Target, a bacterial AsnC family transcriptional regulator: MAQWTFLTNHAHVLMCVAENPNVRLRDVALQVGITERAAQRIVTELEEAGYLEREREGRRNSYRLHTAMPLRHPLDINHRVGELLAIFARPSEGTVAASTDE

Starting design, a 91-residue minibinder: SALKKIKKLLEELIEEVENAKPGEVKSIVEKYRKKVLKLAKGNEDAHEVFAELVRIEEKYENFEESQREDIMKDLKKLLKLAEKFIKKEEQ

This is the structural model for those sequences.
């Protein structure tokens, strides 16, 4: 296993939420390879910074991403979250899936 | 509307930055960024205004007096963006 990766876990969490806006935190943690507590902390940080909004729908959270938000580093600030996420969209799923429950 | 409240906050931000010592500018921008975020929730146009305010905050994180004219231009442009969205909302 490599000692470092190109993306932070904040980016990995955004990717999980983009794939499934109703994803459970435990599944985010498994996919990213972190504890559920760490995943919860990252989601809270992203929410407090304006990158996503969280709503409770029964026993699960529903997430809305703000893909127009800028990337955070000075080298990246001229690019938006949506550009980052688009790199990883599959060709047959090239459009970010519109929420059918808007 | 959220955009009208944000417009008022941006007008206040502009006035406070205009009158601020260089060392005060960062904390003033941060204060208004937090207020604008709260108002922008649930409104995509308002959140676009918020996103541009975040960009301004980053650009001027290490504000120096030589940048005063530049930050005032950027903030006034942001106010015009909010006004544009308000007009769009009213149509």
């Amino acid at each position: 296993m490599a000692q470092w990766t190109f993306l932070t876990n904040h980016a990995h969490v955004l990717m999980c939420v983009a794939e499934n806006p109703n994803v459970r935190l435990r599944d985010v943690a498994l996919q990213v390879g972190i504890t559920e507590r760490a995943a919860q902390r990252i989601v809270t940080e992203l929410e407090e910074a304006g990158y996503l909004e969280r709503e409770r729908e029964g026993r699960r959270n529903s997430y809305r991403l703000h893909t127009a938000m800028p990337l955070r580093h000075p080298l990246d600030i001229n690019h938006r979250v949506g550009e980052l996420l688009a790199i990883f969209a599959r060709p047959s799923e090239g459009t970010v899936a519109a929420s059918t429950d808007e | 509307s959220a955009l009208k409240k944000i417009k008022k906050l941006l007008e206040e931000l502009i006035e406070e930055v205009e009158n601020a010592k260089p060392g005060e500018v960062k904390s003033i921008v941060e204060k208004y960024r937090k207020k604008v975020l709260k108002l922008a929730k649930g409104n995509e146009d308002a959140h676009e205004v918020f996103a541009e305010l975040v960009r301004i905050e980053e650009k001027y994180e290490n504000f120096e007096e030589s940048q005063r004219e530049d930050i005032m231009k950027d903030l006034k442009k942001l106010l015009k963006l909010a006004e544009k969205f308000i007009k769009k909302e009213e149509q």

The site ran from the target's Glu47–Glu53 stretch, past Arg64 and a loop spanning His66–Arg72, to Ile77 and Arg80. The binder faced it with helix 3, the end of helix 2 and the loop between them. All structures were computed, and each binding change reflects a model's assessment of the predicted interface, not a measurement.

The first variant was L37I/E44L/E58Y. Binder Leu37 had packed on target Gly50, Glu44 had paired with target Arg64, and Glu58 had rested on target Ile77. Predicted affinity was essentially unchanged, so the start remained the baseline. Tyr58 hydrogen-bonded to target Tyr51 and packed on Pro70, Arg72 and Ile77, but Ile37 only grazed the target and Leu44 lost the salt bridge. Gains and losses may have cancelled.

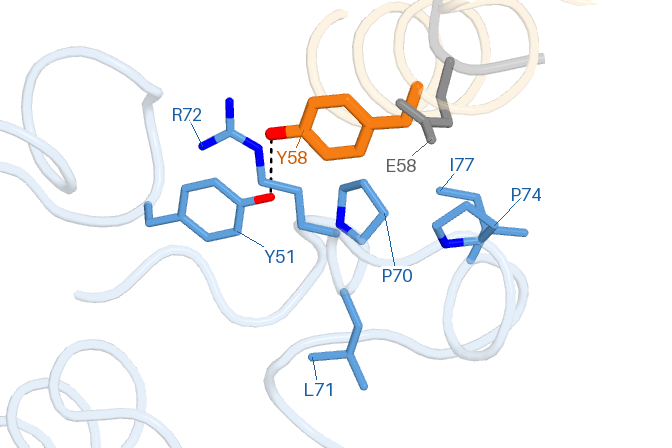
E58Y beside target Tyr51, Pro70, Arg72 and Ile77, with the old side chain gray, the new one orange and target residues blue. Here and below, any dashes link polar atoms that lie close in one sampled model; the text follows the consensus of the predictions, so the two can differ.

E58L alone replaced the helix 3 glutamate lying against target Ile77. Computed binding went up sharply, and this became the baseline. Leu58 packed on target Arg72 and Ile77, while binder Arg55 gained contact with target Pro70. Leucine probably suited isoleucine and the aliphatic stem of arginine better than a carboxylate, which is costly to bury.

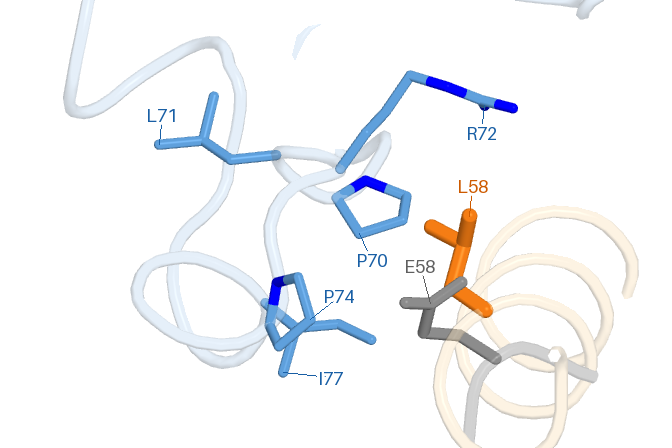
E58L with target Pro70, Arg72 and Ile77.

L37E/F50M/E52N altered the binder's contact with target Gly50, the Phe50 ring on target Ala49, Gly50 and Met69, and the Glu52 salt bridge to target Arg80. It ranked far worse. The model could not place the binder reliably, leaving the cause unresolved.

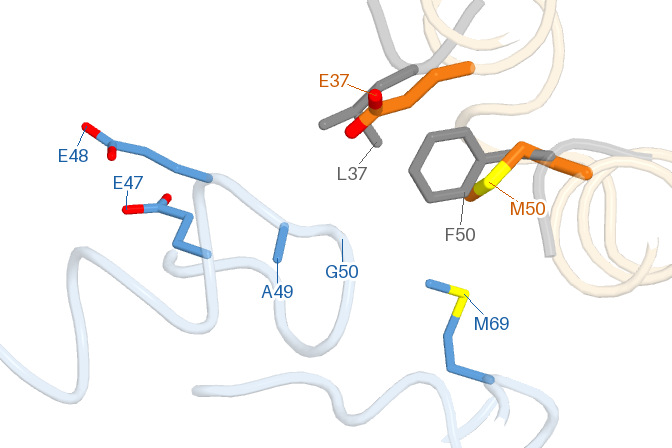
F50M and L37E with target Glu47, Glu48, Gly50 and Met69.

In H47Q/E48Q/L58M, binder His47 had hydrogen-bonded to the target's Gly50 backbone and packed on His66 and Met69. Binder Glu48 had brushed target Arg80, and Leu58 had covered target Arg72 and Ile77. Predicted affinity was much lower. Met58 kept those partners and Gln48 had none, while Gln47 bonded to target Glu53, giving up Gly50 and Met69. Losing the histidine's anchorage plausibly contributed.

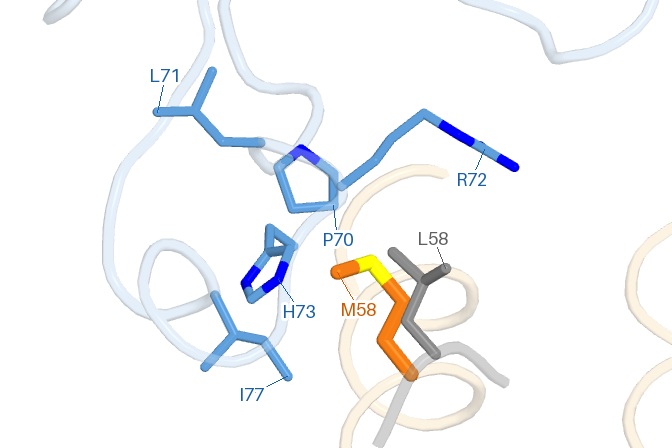
L58M with target Pro70, Arg72 and Ile77.

L37S shortened the helix 2 side chain resting on target Gly50. The variant scored below the baseline. Ser37 made no lasting contact, suggesting that this position needed enough length to cover the surface glycine leaves exposed.

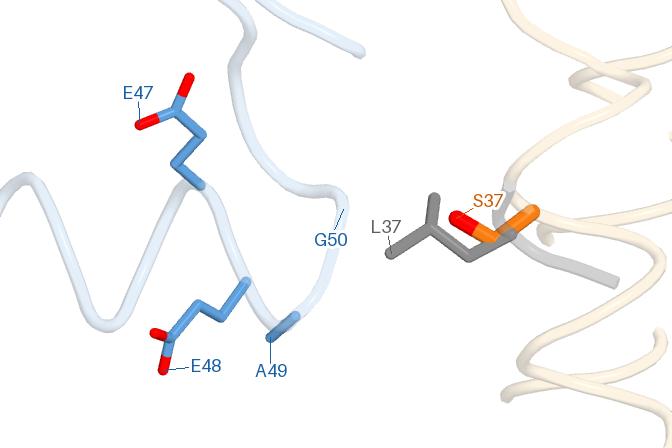
L37S with target Glu47 through Gly50.

Next came L37Y/E52M/V54M, at binder residues that had touched target Gly50, Arg80 and the Met69–Pro70 pair, respectively. It was predicted to bind far worse. No dependable arrangement of the complex emerged, so no single substitution could be blamed.

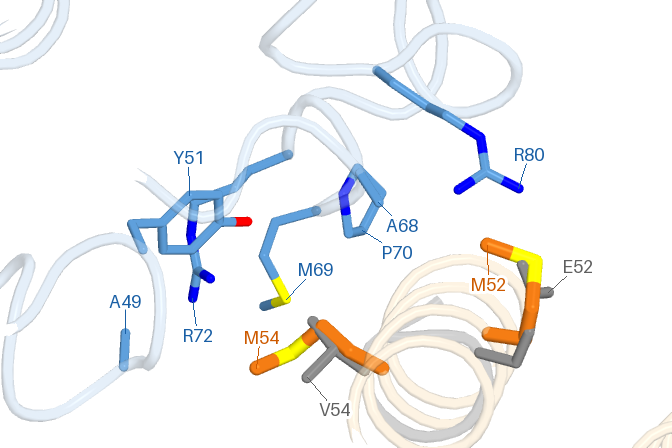
V54M and E52M with target Met69, Pro70 and Arg80.

F50H/R55K/L58F changed the binder's ring on target Ala49, Gly50 and Met69, its leucine on target Arg72 and Ile77, and Arg55, which had packed on target Pro70 and Ile77 and bonded to the Ile77 backbone. Computed binding dropped steeply. Phe58 reached further, to target His73 and Pro74, but His50 held only Met69, and Lys55 lost the bond and sat near the like-charged target Arg80. Binder His47 also lost its backbone bond. These losses apparently outweighed the added packing.

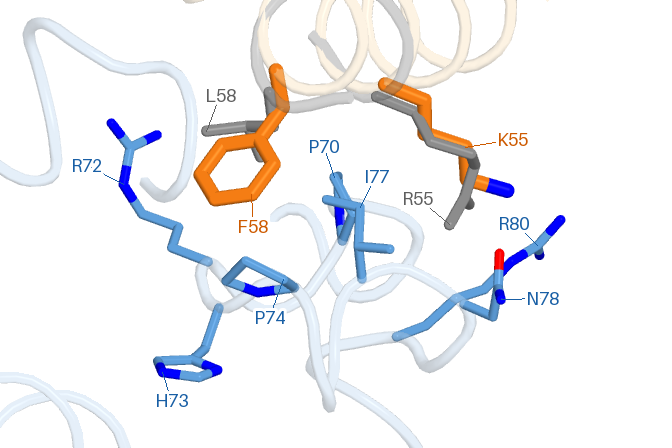
L58F and R55K with target Pro70, Arg72, Pro74, Ile77 and Arg80.

E69K reversed a charge on binder helix 4, at a residue with no stable target contact. It ranked level with the baseline and was not kept. Lys69 likewise stayed clear of the target.

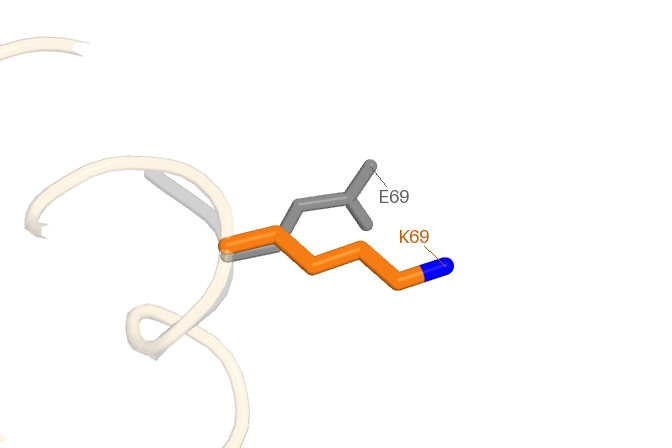
E69K, with no target residue near enough to be drawn.

A40L/F50Y/R55G involved binder Ala40, which lay off the interface, Phe50 on target Ala49, Gly50 and Met69, and Arg55 on target Pro70 and Ile77. The variant scored far below the baseline. Leu40 stayed out of contact and Tyr50 added a bond to the target's Ala49 backbone, but Gly55 lost Ile77, and binder His47 lost its hold on target Gly50 and Met69. Glycine may also have destabilized helix 3.

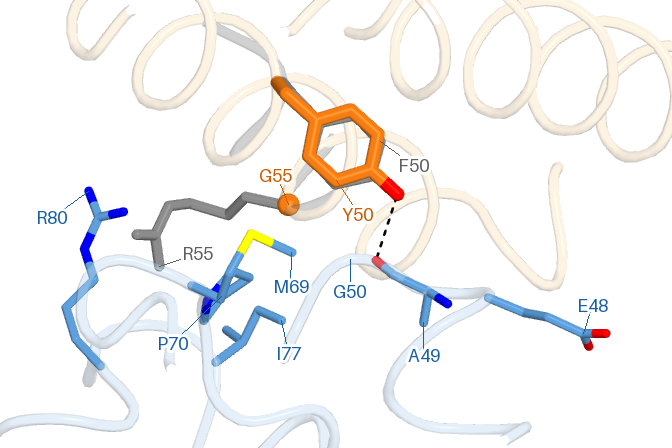
F50Y and R55G with target Ala49, Gly50, Met69, Pro70 and Ile77.

H47W/A51S/V54L replaced the binder's histidine bonded to target Gly50, along with Ala51 and Val54; all had packed on target Met69. Predicted affinity was substantially lower. Trp47 kept the backbone bond but traded Met69 for target Glu53, Ser51 made only glancing contacts, and Leu54 lay on target Tyr51 and Pro70. Poorer coverage of the hydrophobic methionine was a likely cause.

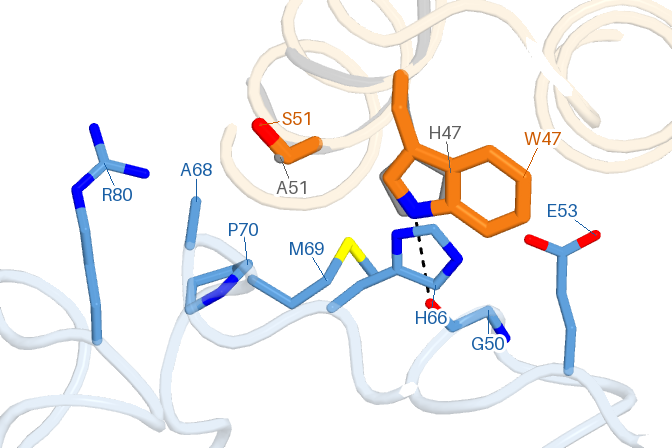
H47W and A51S with target Gly50, Glu53, His66 and Met69.

With L37R/E52K/R55G, the binder's contacts at stake were Leu37 on target Gly50, Glu52 on target Arg80, and Arg55 on target Pro70 and Ile77. Computed binding fell a long way. Arg37 bonded to the backbone of target Glu47 and Glu48, but Gly55 hardly reached Pro70, and Lys52 probably turned attraction to Arg80 into repulsion.

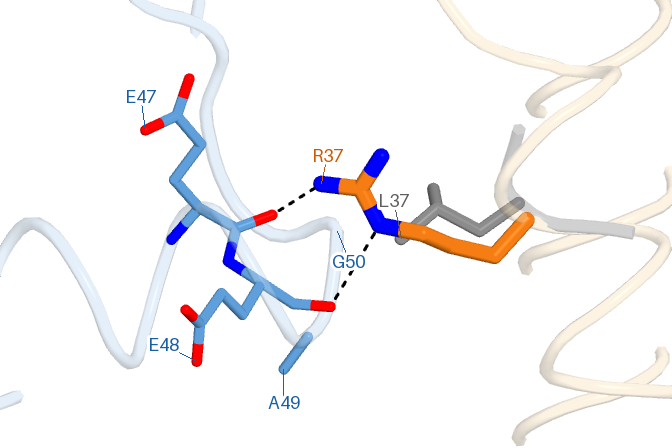
L37R with target Glu47, Glu48 and Gly50.

L37I/V54A/L58N changed the binder's nonpolar contacts with target Gly50, Met69–Pro70, and Arg72 and Ile77, in that order. It ranked much worse. Its placement was too uncertain to interpret, though a smaller residue at 54 and a polar one at 58 would both offer less hydrophobic surface.

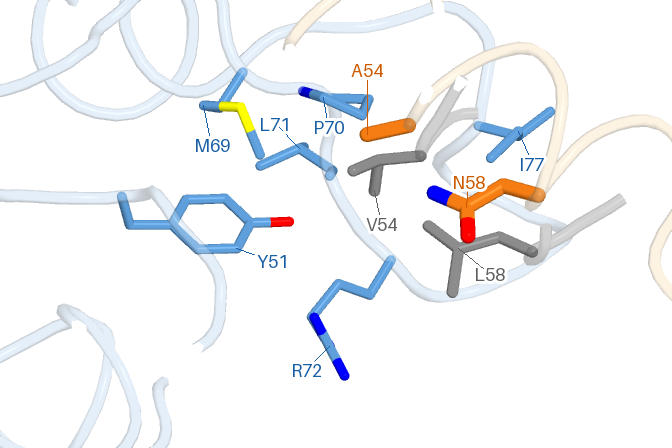
L58N and V54A with target Met69, Pro70, Arg72 and Ile77.

G42W/R55Y/L58Q took in the binder's loop glycine, which had skimmed target Glu53 and Arg64, plus Arg55 and Leu58, both on target Ile77. The variant was predicted to bind worse. Trp42 made a backbone bond to target Glu53 and packed on Glu53, Arg54 and Arg64. Tyr55 and Gln58 bonded to target Asn78 and the Leu71 backbone, respectively. The new bonds perhaps failed to repay the lost Ile77 backbone bond and leucine packing.

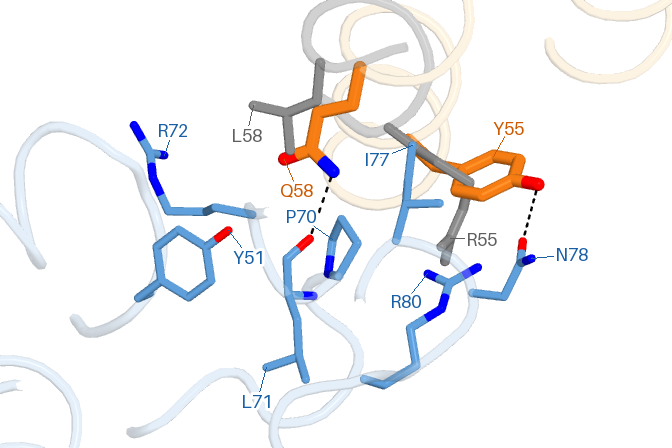
R55Y and L58Q with target Pro70, Leu71, Ile77 and Asn78.

In L37Y/R55H/L78A, binder Leu37 had touched target Gly50, Arg55 had held target Pro70 and Ile77, and Leu78 on helix 4 had no steady partner. Predicted affinity was higher, making this the baseline. Tyr37 kept Gly50 and bonded to the target's Glu47 backbone. His55 preserved arginine's packing and backbone bond, probably with less positive charge near target Arg80. Ala78 remained out of contact, and binder Ala51 gained target Ala68. The credit could not be divided, particularly as Tyr37 had also appeared in a much lower-ranked variant.

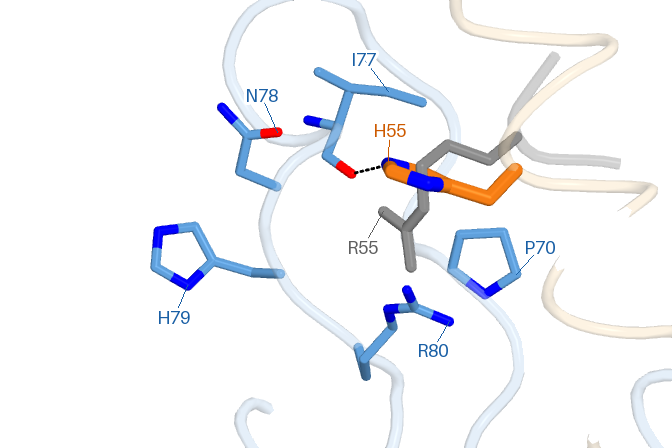
R55H with target Pro70, Ile77 and Arg80.

K35L/E48K/E61Q concerned binder Lys35 on helix 2 and Glu61 in a loop, neither in steady contact, and binder Glu48, which grazed target Ala68. It scored above the baseline and replaced it. The new residues added no contacts, and binder Glu44 lost its salt bridge to target Arg64, so the contacts did not explain the gain.

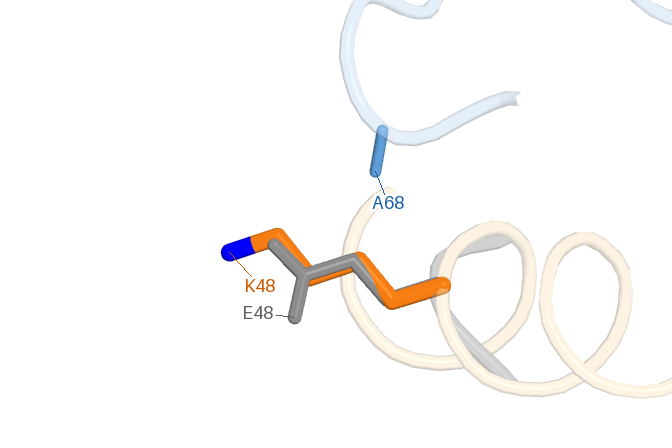
E48K with target Ala68.

G42N/H47F/F50Y altered binder Gly42, now backbone-bonded to target Glu53, and His47 and Phe50, both on target Gly50 and Met69. Computed binding went down heavily. No trustworthy complex was obtained, although phenylalanine could not have supplied histidine's side-chain hydrogen bond.

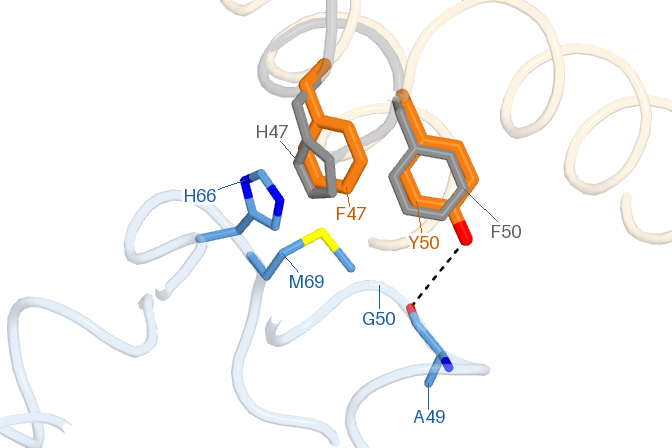
H47F and F50Y with target Gly50, His66 and Met69.

H47W/A51S/E52K replaced binder His47 on target Gly50, His66 and Met69, Ala51 on target Ala68 and Met69, and Glu52, paired with target Arg80. It ranked far below the baseline. Trp47 again left Met69, Ser51 touched only lightly, Lys52 found no partner, and binder Gly42 lost its bond. Weaker methionine packing and the missing salt bridge probably both mattered.

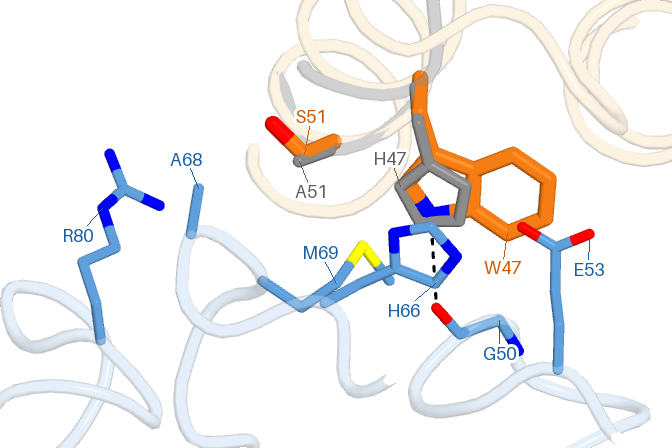
H47W and A51S with target Gly50, Glu53, His66, Ala68 and Met69.

The best design carried K35L/L37Y/E48K/R55H/E58L/E61Q/L78A and ranked far better than the start, with a confidently predicted interface: SALKKIKKLLEELIEEVENAKPGEVKSIVEKYRKLVYKLAKGNEDAHKVFAELVHIELKYQNFEESQREDIMKDLKKALKLAEKFIKKEEQ

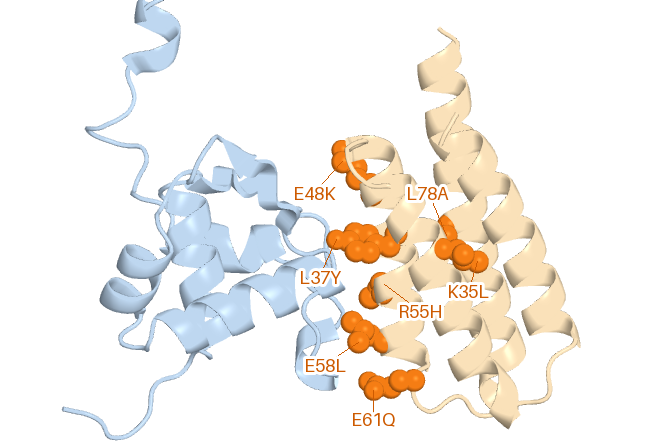
The final complex, with the target pale blue, the binder pale orange and side chains differing from the start as orange spheres.

Overall, the predictions favored a helix 3 face that covered the target's nonpolar patches and hydrogen-bonded to its backbone. The clearest preference was for leucine over glutamate at binder 58, against target Arg72 and Ile77. Binder His47, Phe50, Ala51 and Val54 surrounded target Met69, with His47 bonded to the target's Gly50 backbone. The favored design also had histidine at 55 bonded to the target's Ile77 backbone, glutamate at 52 facing target Arg80, Gly42 beside target Glu53, and a large residue at 37 over target Gly50. The predictions disfavored serine at 37 and, in combined substitutions only, lysine at 52, glycine or lysine at 55, polar amides at 58, and every replacement tried around target Met69.